# A nanobody against a Paenibacillus NIPSNAP domain-containing protein

Target sequence (possibly a single domain of the protein): MEIKVFIEYKIISEKRDMFMQLLPDLKQNAAEHGGREYKIYEGTDQPNLIVEEFLLQDIERYQMIKAERLNPDSPFWSKHHEHIAGGADKLHIWAFKALE

Starting nanobody (VHH, 126 residues): EVQLQASGGGLVQAGGSLRLSCAASGRTSGILYMAWFRQAPGKEREFVTAINPYGDLTSYTDSVKGRFTISRDNAKNTVYLEMNSLKPEDTAVYYCATLGGFLLREVRNEKNLHYWGQGTQVTVSS

This is the structural model for those sequences.
Amino acid sequence: MEIKVFIEYKIISEKRDMFMQLLPDLKQNAAEHGGREYKIYEGTDQPNLIVEEFLLQDIERYQMIKAERLNPDSPFWSKHHEHIAGGADKLHIWAFKALE
Amino acid sequence: EVQLQASGGGLVQAGGSLRLSCAASGRTSGILYMAWFRQAPGKEREFVTAINPYGDLTSYTDSVKGRFTISRDNAKNTVYLEMNSLKPEDTAVYYCATLGGFLLREVRNEKNLHYWGQGTQVTVSS
Repeated sequence: MEIKVFIEYKIISEKRDMFMQLLPDLKQNAAEHGGREYKIYEGTDQPNLIVEEFLLQDIERYQMIKAERLNPDSPFWSKHHEHIAGGADKLHIWAFKALE
Repeated sequence: EVQLQASGGGLVQAGGSLRLSCAASGRTSGILYMAWFRQAPGKEREFVTAINPYGDLTSYTDSVKGRFTISRDNAKNTVYLEMNSLKPEDTAVYYCATLGGFLLREVRNEKNLHYWGQGTQVTVSS
């Protein structure tokens, strides 16, 4: 059953330009997990509030990408966390199944 | 902490085959980007092949394409390297390594890999 993943965090203002350099890699990482229809957004009411969304084929893939994104031993994801206001504790990841 | 145990090396004649195993244990969920590197005497360690967490995306250095196959069994937390049509130039210590990479192309660079097995010797006689 296909599911929708959302990933939400706020970027530290001073690190915004460095964060923007990560966008191609964030998209490619989702694709390597089988993600489809990847999109990334910034809030219009809250500057630097970032939301990523994409489709995954099942819960197993969701659990794997969630564990990877939160892995403190990954140099890339540790670097990503350094761009987040409040660090990894403020990296919010959810998955939803469609009701219709 | 992840611990890696590489095994399956040995002495084989040119044209022969070997199968290496890399078992992961410790703080692993059993799903990791895994890579094989090799180091011949007097040479720098070089990338051989890598596999994503699901086993459906792989990468190979050119000199082993068509002869080597990487696979994984996540129920056993083990990655395999099937080596066929072996040549004397394949003689090396083979190391498995993991973590640090978040894209398959990133695990080709040994600087991105945090955990390394002790290696297993493969010797191919002519």

The site is mostly helical, made up of target D25, Q28, N29, E32 and H33 in one stretch, R61, M64, I65, A67 and E68 in another, and P75, F76 and W77 in a third. Target N71, P72, D73 and S74 form a loop between the last two. All three of the nanobody's binding loops, CDR1 to CDR3, reach this surface. Residues are numbered sequentially along each chain, without an antibody numbering scheme.

Nothing here is measured: the structures are predictions, and every statement about binding is drawn from them. Each variant adds one binder mutation to the running best, initially the starting nanobody, and is compared with it.

## CDR3 and the CDR2 tyrosine

R105Q, in CDR3, is predicted to weaken binding. R105 forms a salt bridge with target D25, whereas the glutamine variant cannot be placed on the target with confidence. Glutamine is polar but neutral, so the loss of the charge pair is the likely cost.

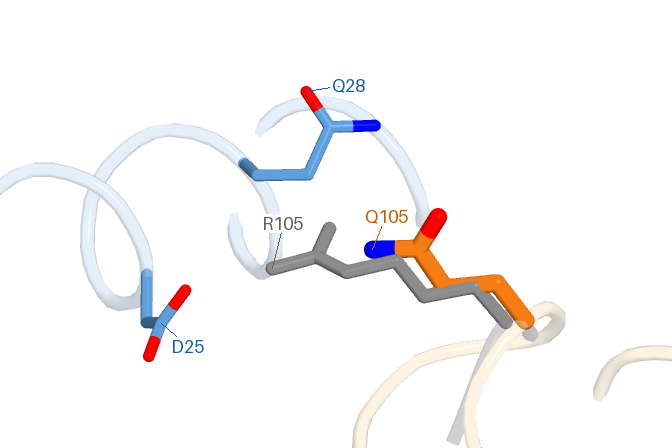
R105Q near target D25 and Q28, with the old side chain in gray, the new one in orange and target residues in blue, as in all the close-ups. Only one of the repeated predictions is pictured each time, with dashes for its possible hydrogen bonds; only those that persist from model to model count as bonds in the text.

With Y54R in CDR2, predicted affinity falls sharply. Y54 hydrogen bonds to target H33 and lies against H33, R61 and M64, while the arginine variant has no reliable pose. Arginine gives up both the ring and its hydroxyl, and it may also be repelled by target R61.

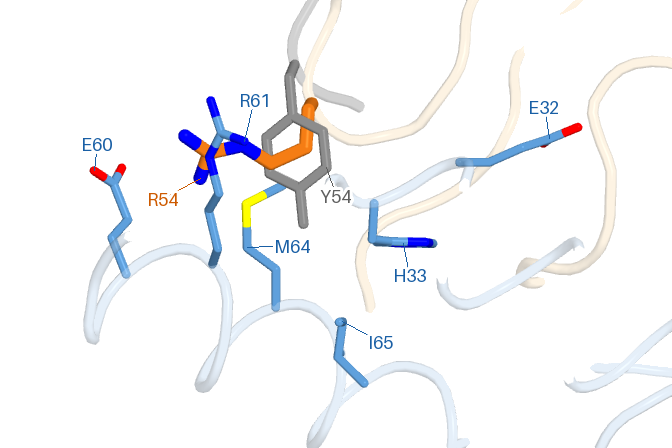
Y54R with target E32, H33, E60, R61, M64 and I65.

Y115T, in CDR3, leaves the score about level. Y115 hydrogen bonds to target D73, and the shorter threonine makes no consistent contact with the target. That bond appears to add little, perhaps because water can replace it. The mutation is not kept.

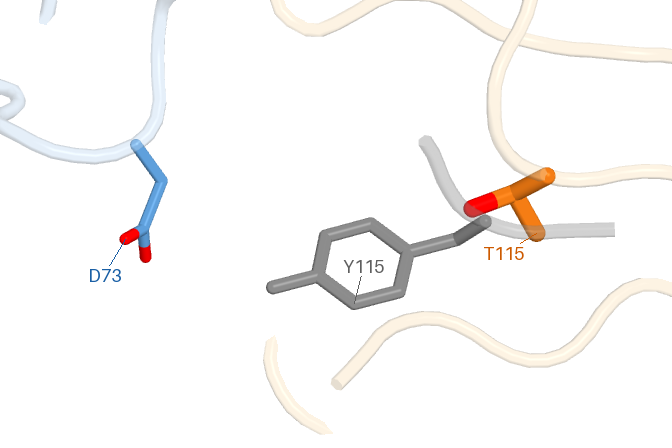
Y115T beside target D73.

The CDR3 variant L103V is inferior by the score. L103 rests along a helix, against target D25, Q28, N29 and E32, but with valine the predicted pose is uncertain. Even polar side chains offer carbon atoms to pack against, and valine, shorter and branched close to the backbone, probably cannot cover them as leucine does.

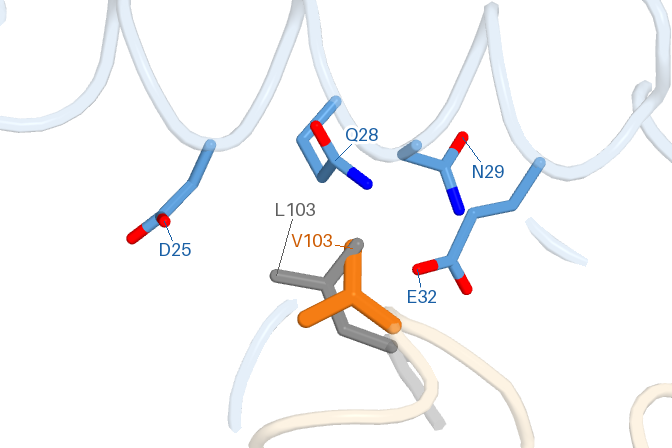
L103V with target D25, Q28, N29 and E32.

H114N, also in CDR3, makes no appreciable difference to predicted affinity. Asparagine keeps the histidine's contact with target P75 and adds a hydrogen bond to the backbone of target D73. A new hydrogen bond need not be a net gain, since both partners must give up water to form it. H114 stays.

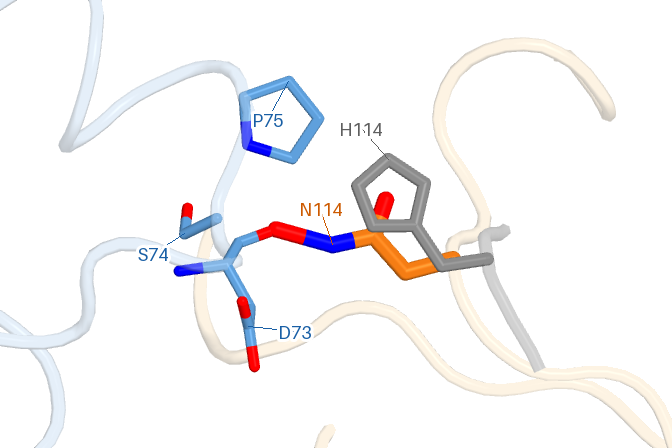
H114N with target D73, S74 and P75.

The L104N variant is predicted to bind much more weakly. This CDR3 leucine hydrogen bonds to target E32 through its backbone, and the asparagine variant yields no dependable pose. Asparagine has the same backbone groups, so the contact alone does not explain the drop. The hydrophobic side chain may help hold CDR3 in shape. The starting nanobody remains the running best.

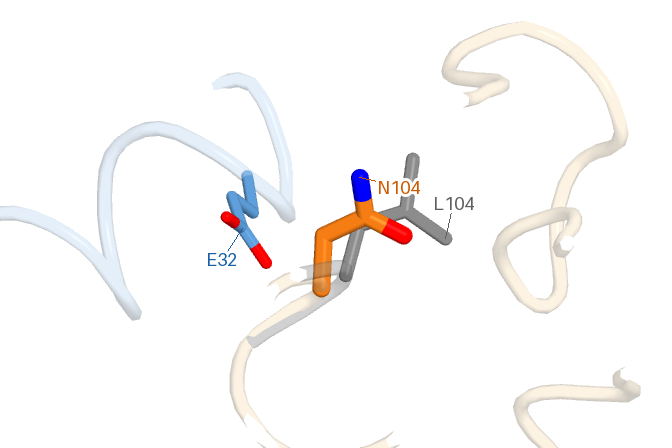
L104N beside target E32.

## CDR2 and CDR1 around target E32, H33, R61 and M64

P53S, in CDR2, is predicted to strengthen binding. The proline has no consistent target contact, whereas serine sits against target M64, and binder L32 now meets target H33. Removing proline's backbone constraint may let CDR2 and its neighbor CDR1 settle closer to the helices. This variant becomes the running best.

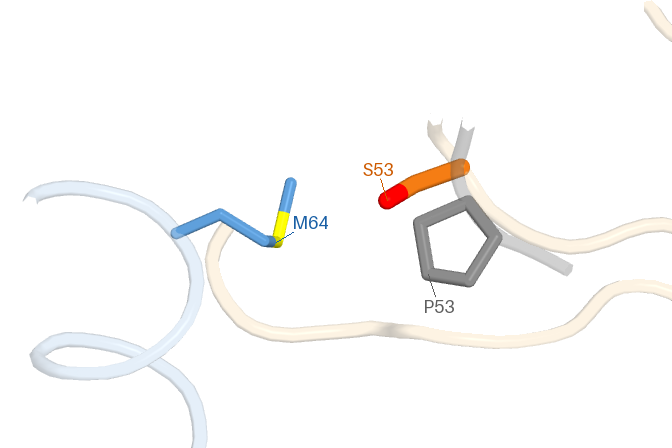
P53S beside target M64.

Y54F is far inferior by the score. Phenylalanine still lies against target H33, R61 and M64, but it has no hydroxyl to hydrogen bond with H33. Binder Y33 picks up a bond to that histidine, evidently without making up the difference. Together with Y54R, this suggests that the position needs a ring and a well-placed hydroxyl together.

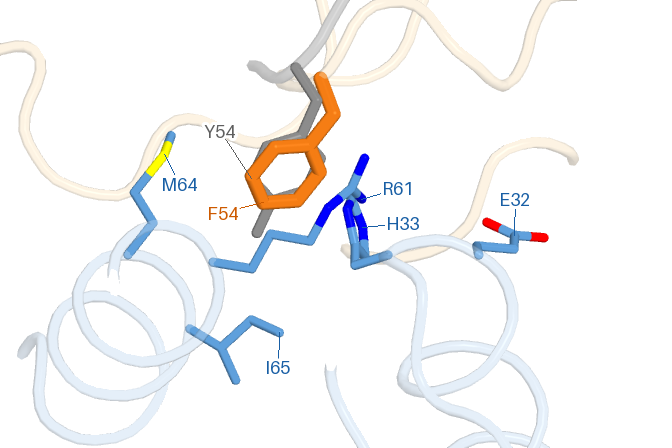
Y54F with target E32, H33, R61, M64 and I65.

Predicted affinity rises with L32F in CDR1. The leucine touches target H33 and E68, and phenylalanine retains both while also reaching target E32. The broader ring probably fills the space between the helices more completely. Binder E106 also ends up near target D25, a pairing of like charges that does not cancel the gain. L32F joins P53S in the running best.

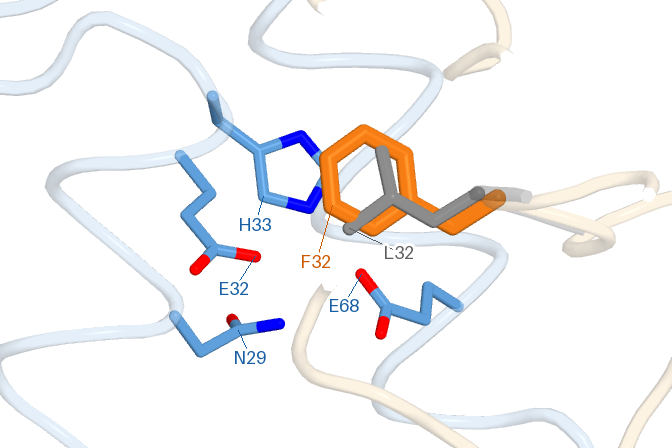
L32F with target N29, E32, H33 and E68.

D56N, in CDR2, is predicted to weaken binding greatly. D56 forms a salt bridge with target R61, which asparagine only grazes. The two side chains are almost the same size and shape, so the negative charge is very likely what matters.

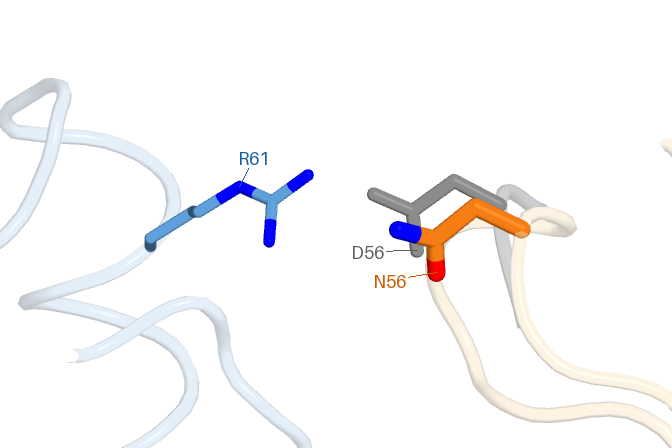
D56N beside target R61.

At the next CDR2 position, L57H lowers predicted affinity. Both leucine and histidine lie against target E32. Elsewhere, binder Y115 gains packing against target D73, and binder E106 moves away from target D25. These changes do not account for the loss, though a rigid, polar ring may simply fit less well than leucine.

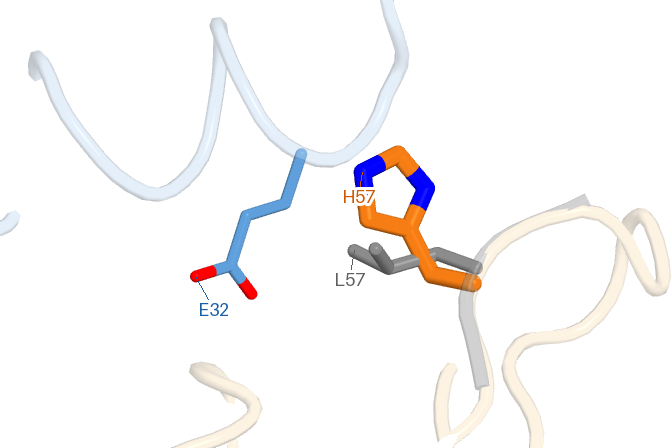
L57H beside target E32.

## Along the target loop from N71 to S74

L99I, in CDR3, is inferior by the score. Either side chain rests against target D73, so the contacts offer no explanation. Isoleucine branches nearer the backbone, which could disturb the base of CDR3.

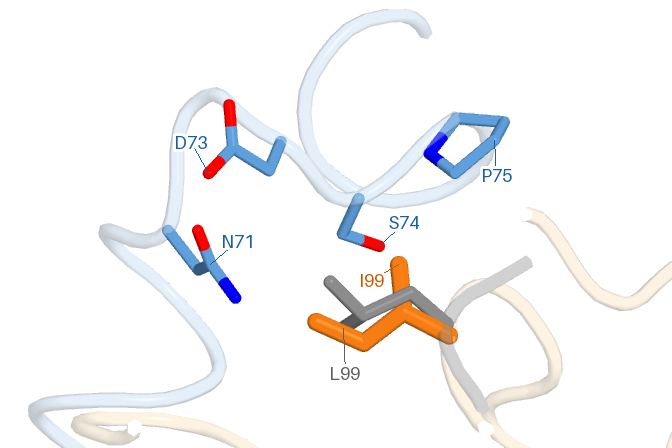
L99I with target N71, D73, S74 and P75.

I31K, in CDR1, brings a large fall in predicted affinity. In the running best, I31 only brushes target M64 and N71, while lysine packs against M64. Binder L99 gains contact with target P75, and the backbone of binder G101 bonds to target W77. However, binder F32 loses its hold on target E32, H33 and E68. The lysine seems to shift CDR1, so a residue with little direct contact may still matter by positioning its neighbor.

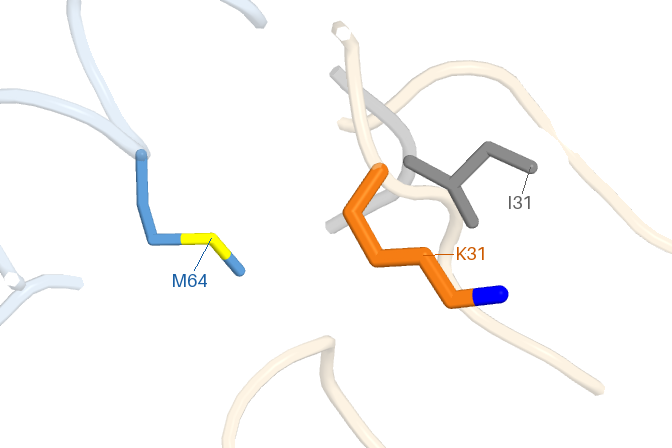
I31K beside target M64.

The CDR1 variant R27Y is predicted to bind more weakly. R27 lies against target P72 and D73 and forms a salt bridge with D73, whereas tyrosine keeps no lasting target contact. Binder E106 again moves away from target D25, without rescuing the variant. This acidic spot appears to suit a long, positively charged side chain. The running best still carries just P53S and L32F.

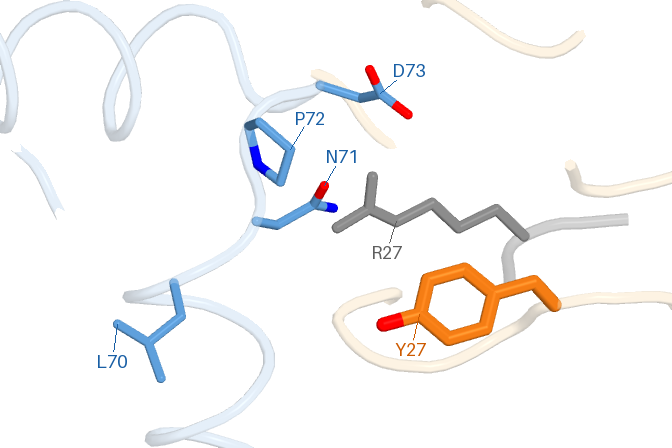
R27Y with target L70, N71, P72 and D73.

## CDR3 and CDR1 near target D25, W77 and N71

F102I, in CDR3, is predicted to strengthen binding greatly. Like phenylalanine, isoleucine packs against target D25, N29, F76 and W77, and its backbone hydrogen bonds to N29. The new contacts lie elsewhere: the backbone of binder G30 bonds to target N71, and binder Y115 packs against target D73. The smaller side chain may let the whole nanobody seat more closely, although the unchanged local contacts cannot confirm this. F102I is carried into the running best.

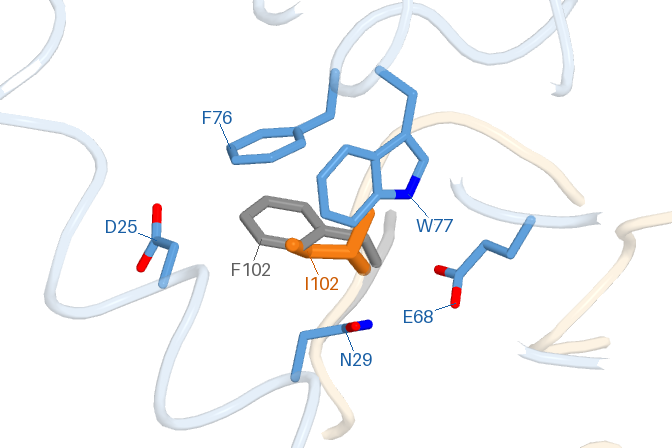
F102I with target D25, N29, E68, F76 and W77.

With S29T in CDR1, predicted affinity is essentially unchanged. Serine and threonine both hydrogen bond to target N71 through the backbone, so the added methyl group seems to matter little. The serine is retained.

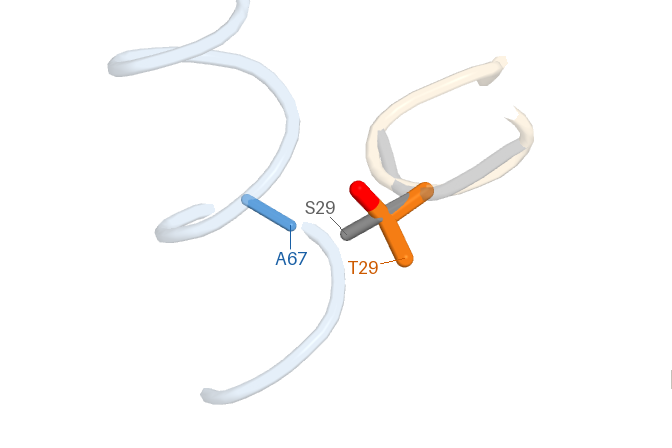
S29T with target A67.

E106G, in CDR3, scores about the same as the running best. E106 sits near the similarly charged target D25, and glycine removes that pairing without making a steady contact of its own. The repulsion may be weak, or its relief may be offset by a more flexible loop. The mutation is not adopted.

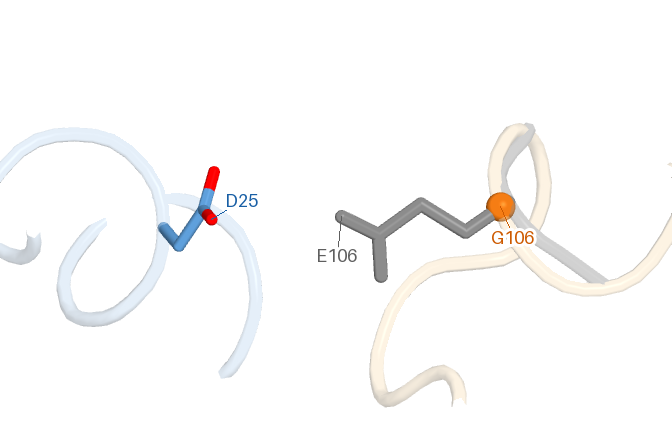
E106G beside target D25.

## The resulting design

The best design overall carries L32F, P53S and F102I. It is far superior to the starting nanobody by the score, and its interface is predicted with confidence.

Final sequence: EVQLQASGGGLVQAGGSLRLSCAASGRTSGIFYMAWFRQAPGKEREFVTAINSYGDLTSYTDSVKGRFTISRDNAKNTVYLEMNSLKPEDTAVYYCATLGGILLREVRNEKNLHYWGQGTQVTVSS

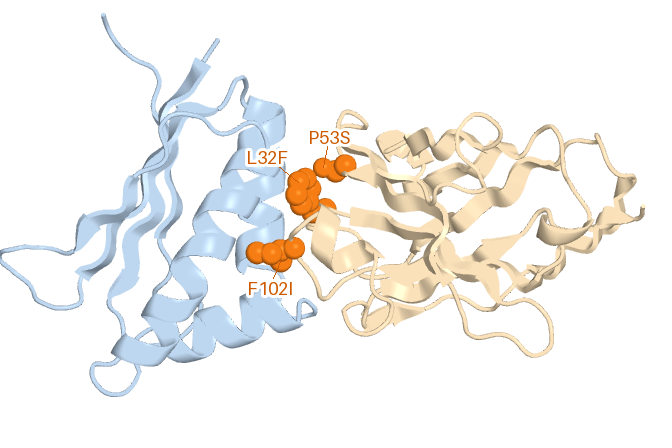
The whole final complex, with the target in pale blue, the binder in pale orange and the side chains that differ from the start as orange spheres.

## What this target wants from a binder

The predictions favor complementary charges at separate points around the site: binder D56 against target R61, binder R105 against target D25, and binder R27 against target D73. A neutral replacement at any of them lowers predicted affinity, most steeply at position 56. They also favor tyrosine at binder position 54, with its ring against target H33, R61 and M64 and its hydroxyl available to H33.

Between these polar anchors, the predictions favor hydrophobic side chains of particular shapes, where larger is not always better. Binder position 32 prefers phenylalanine to leucine against target E32, H33 and E68, while position 102 prefers isoleucine to phenylalanine beside target F76 and W77. Leucine outscores the alternative tried at each of binder positions 57, 99, 103 and 104, and serine outscores proline at 53, next to target M64.

The changes to avoid, by these predictions, are neutralizing a salt bridge, removing the ring or hydroxyl of binder Y54, introducing lysine at 31 or asparagine at 104, and swapping binder L99 or L103 for a residue that branches near the backbone. Binder positions 29, 106, 114 and 115 tolerate the substitutions tried. At those positions, adding a hydrogen bond, losing one or removing a like-charge pair leaves predicted binding about where it was.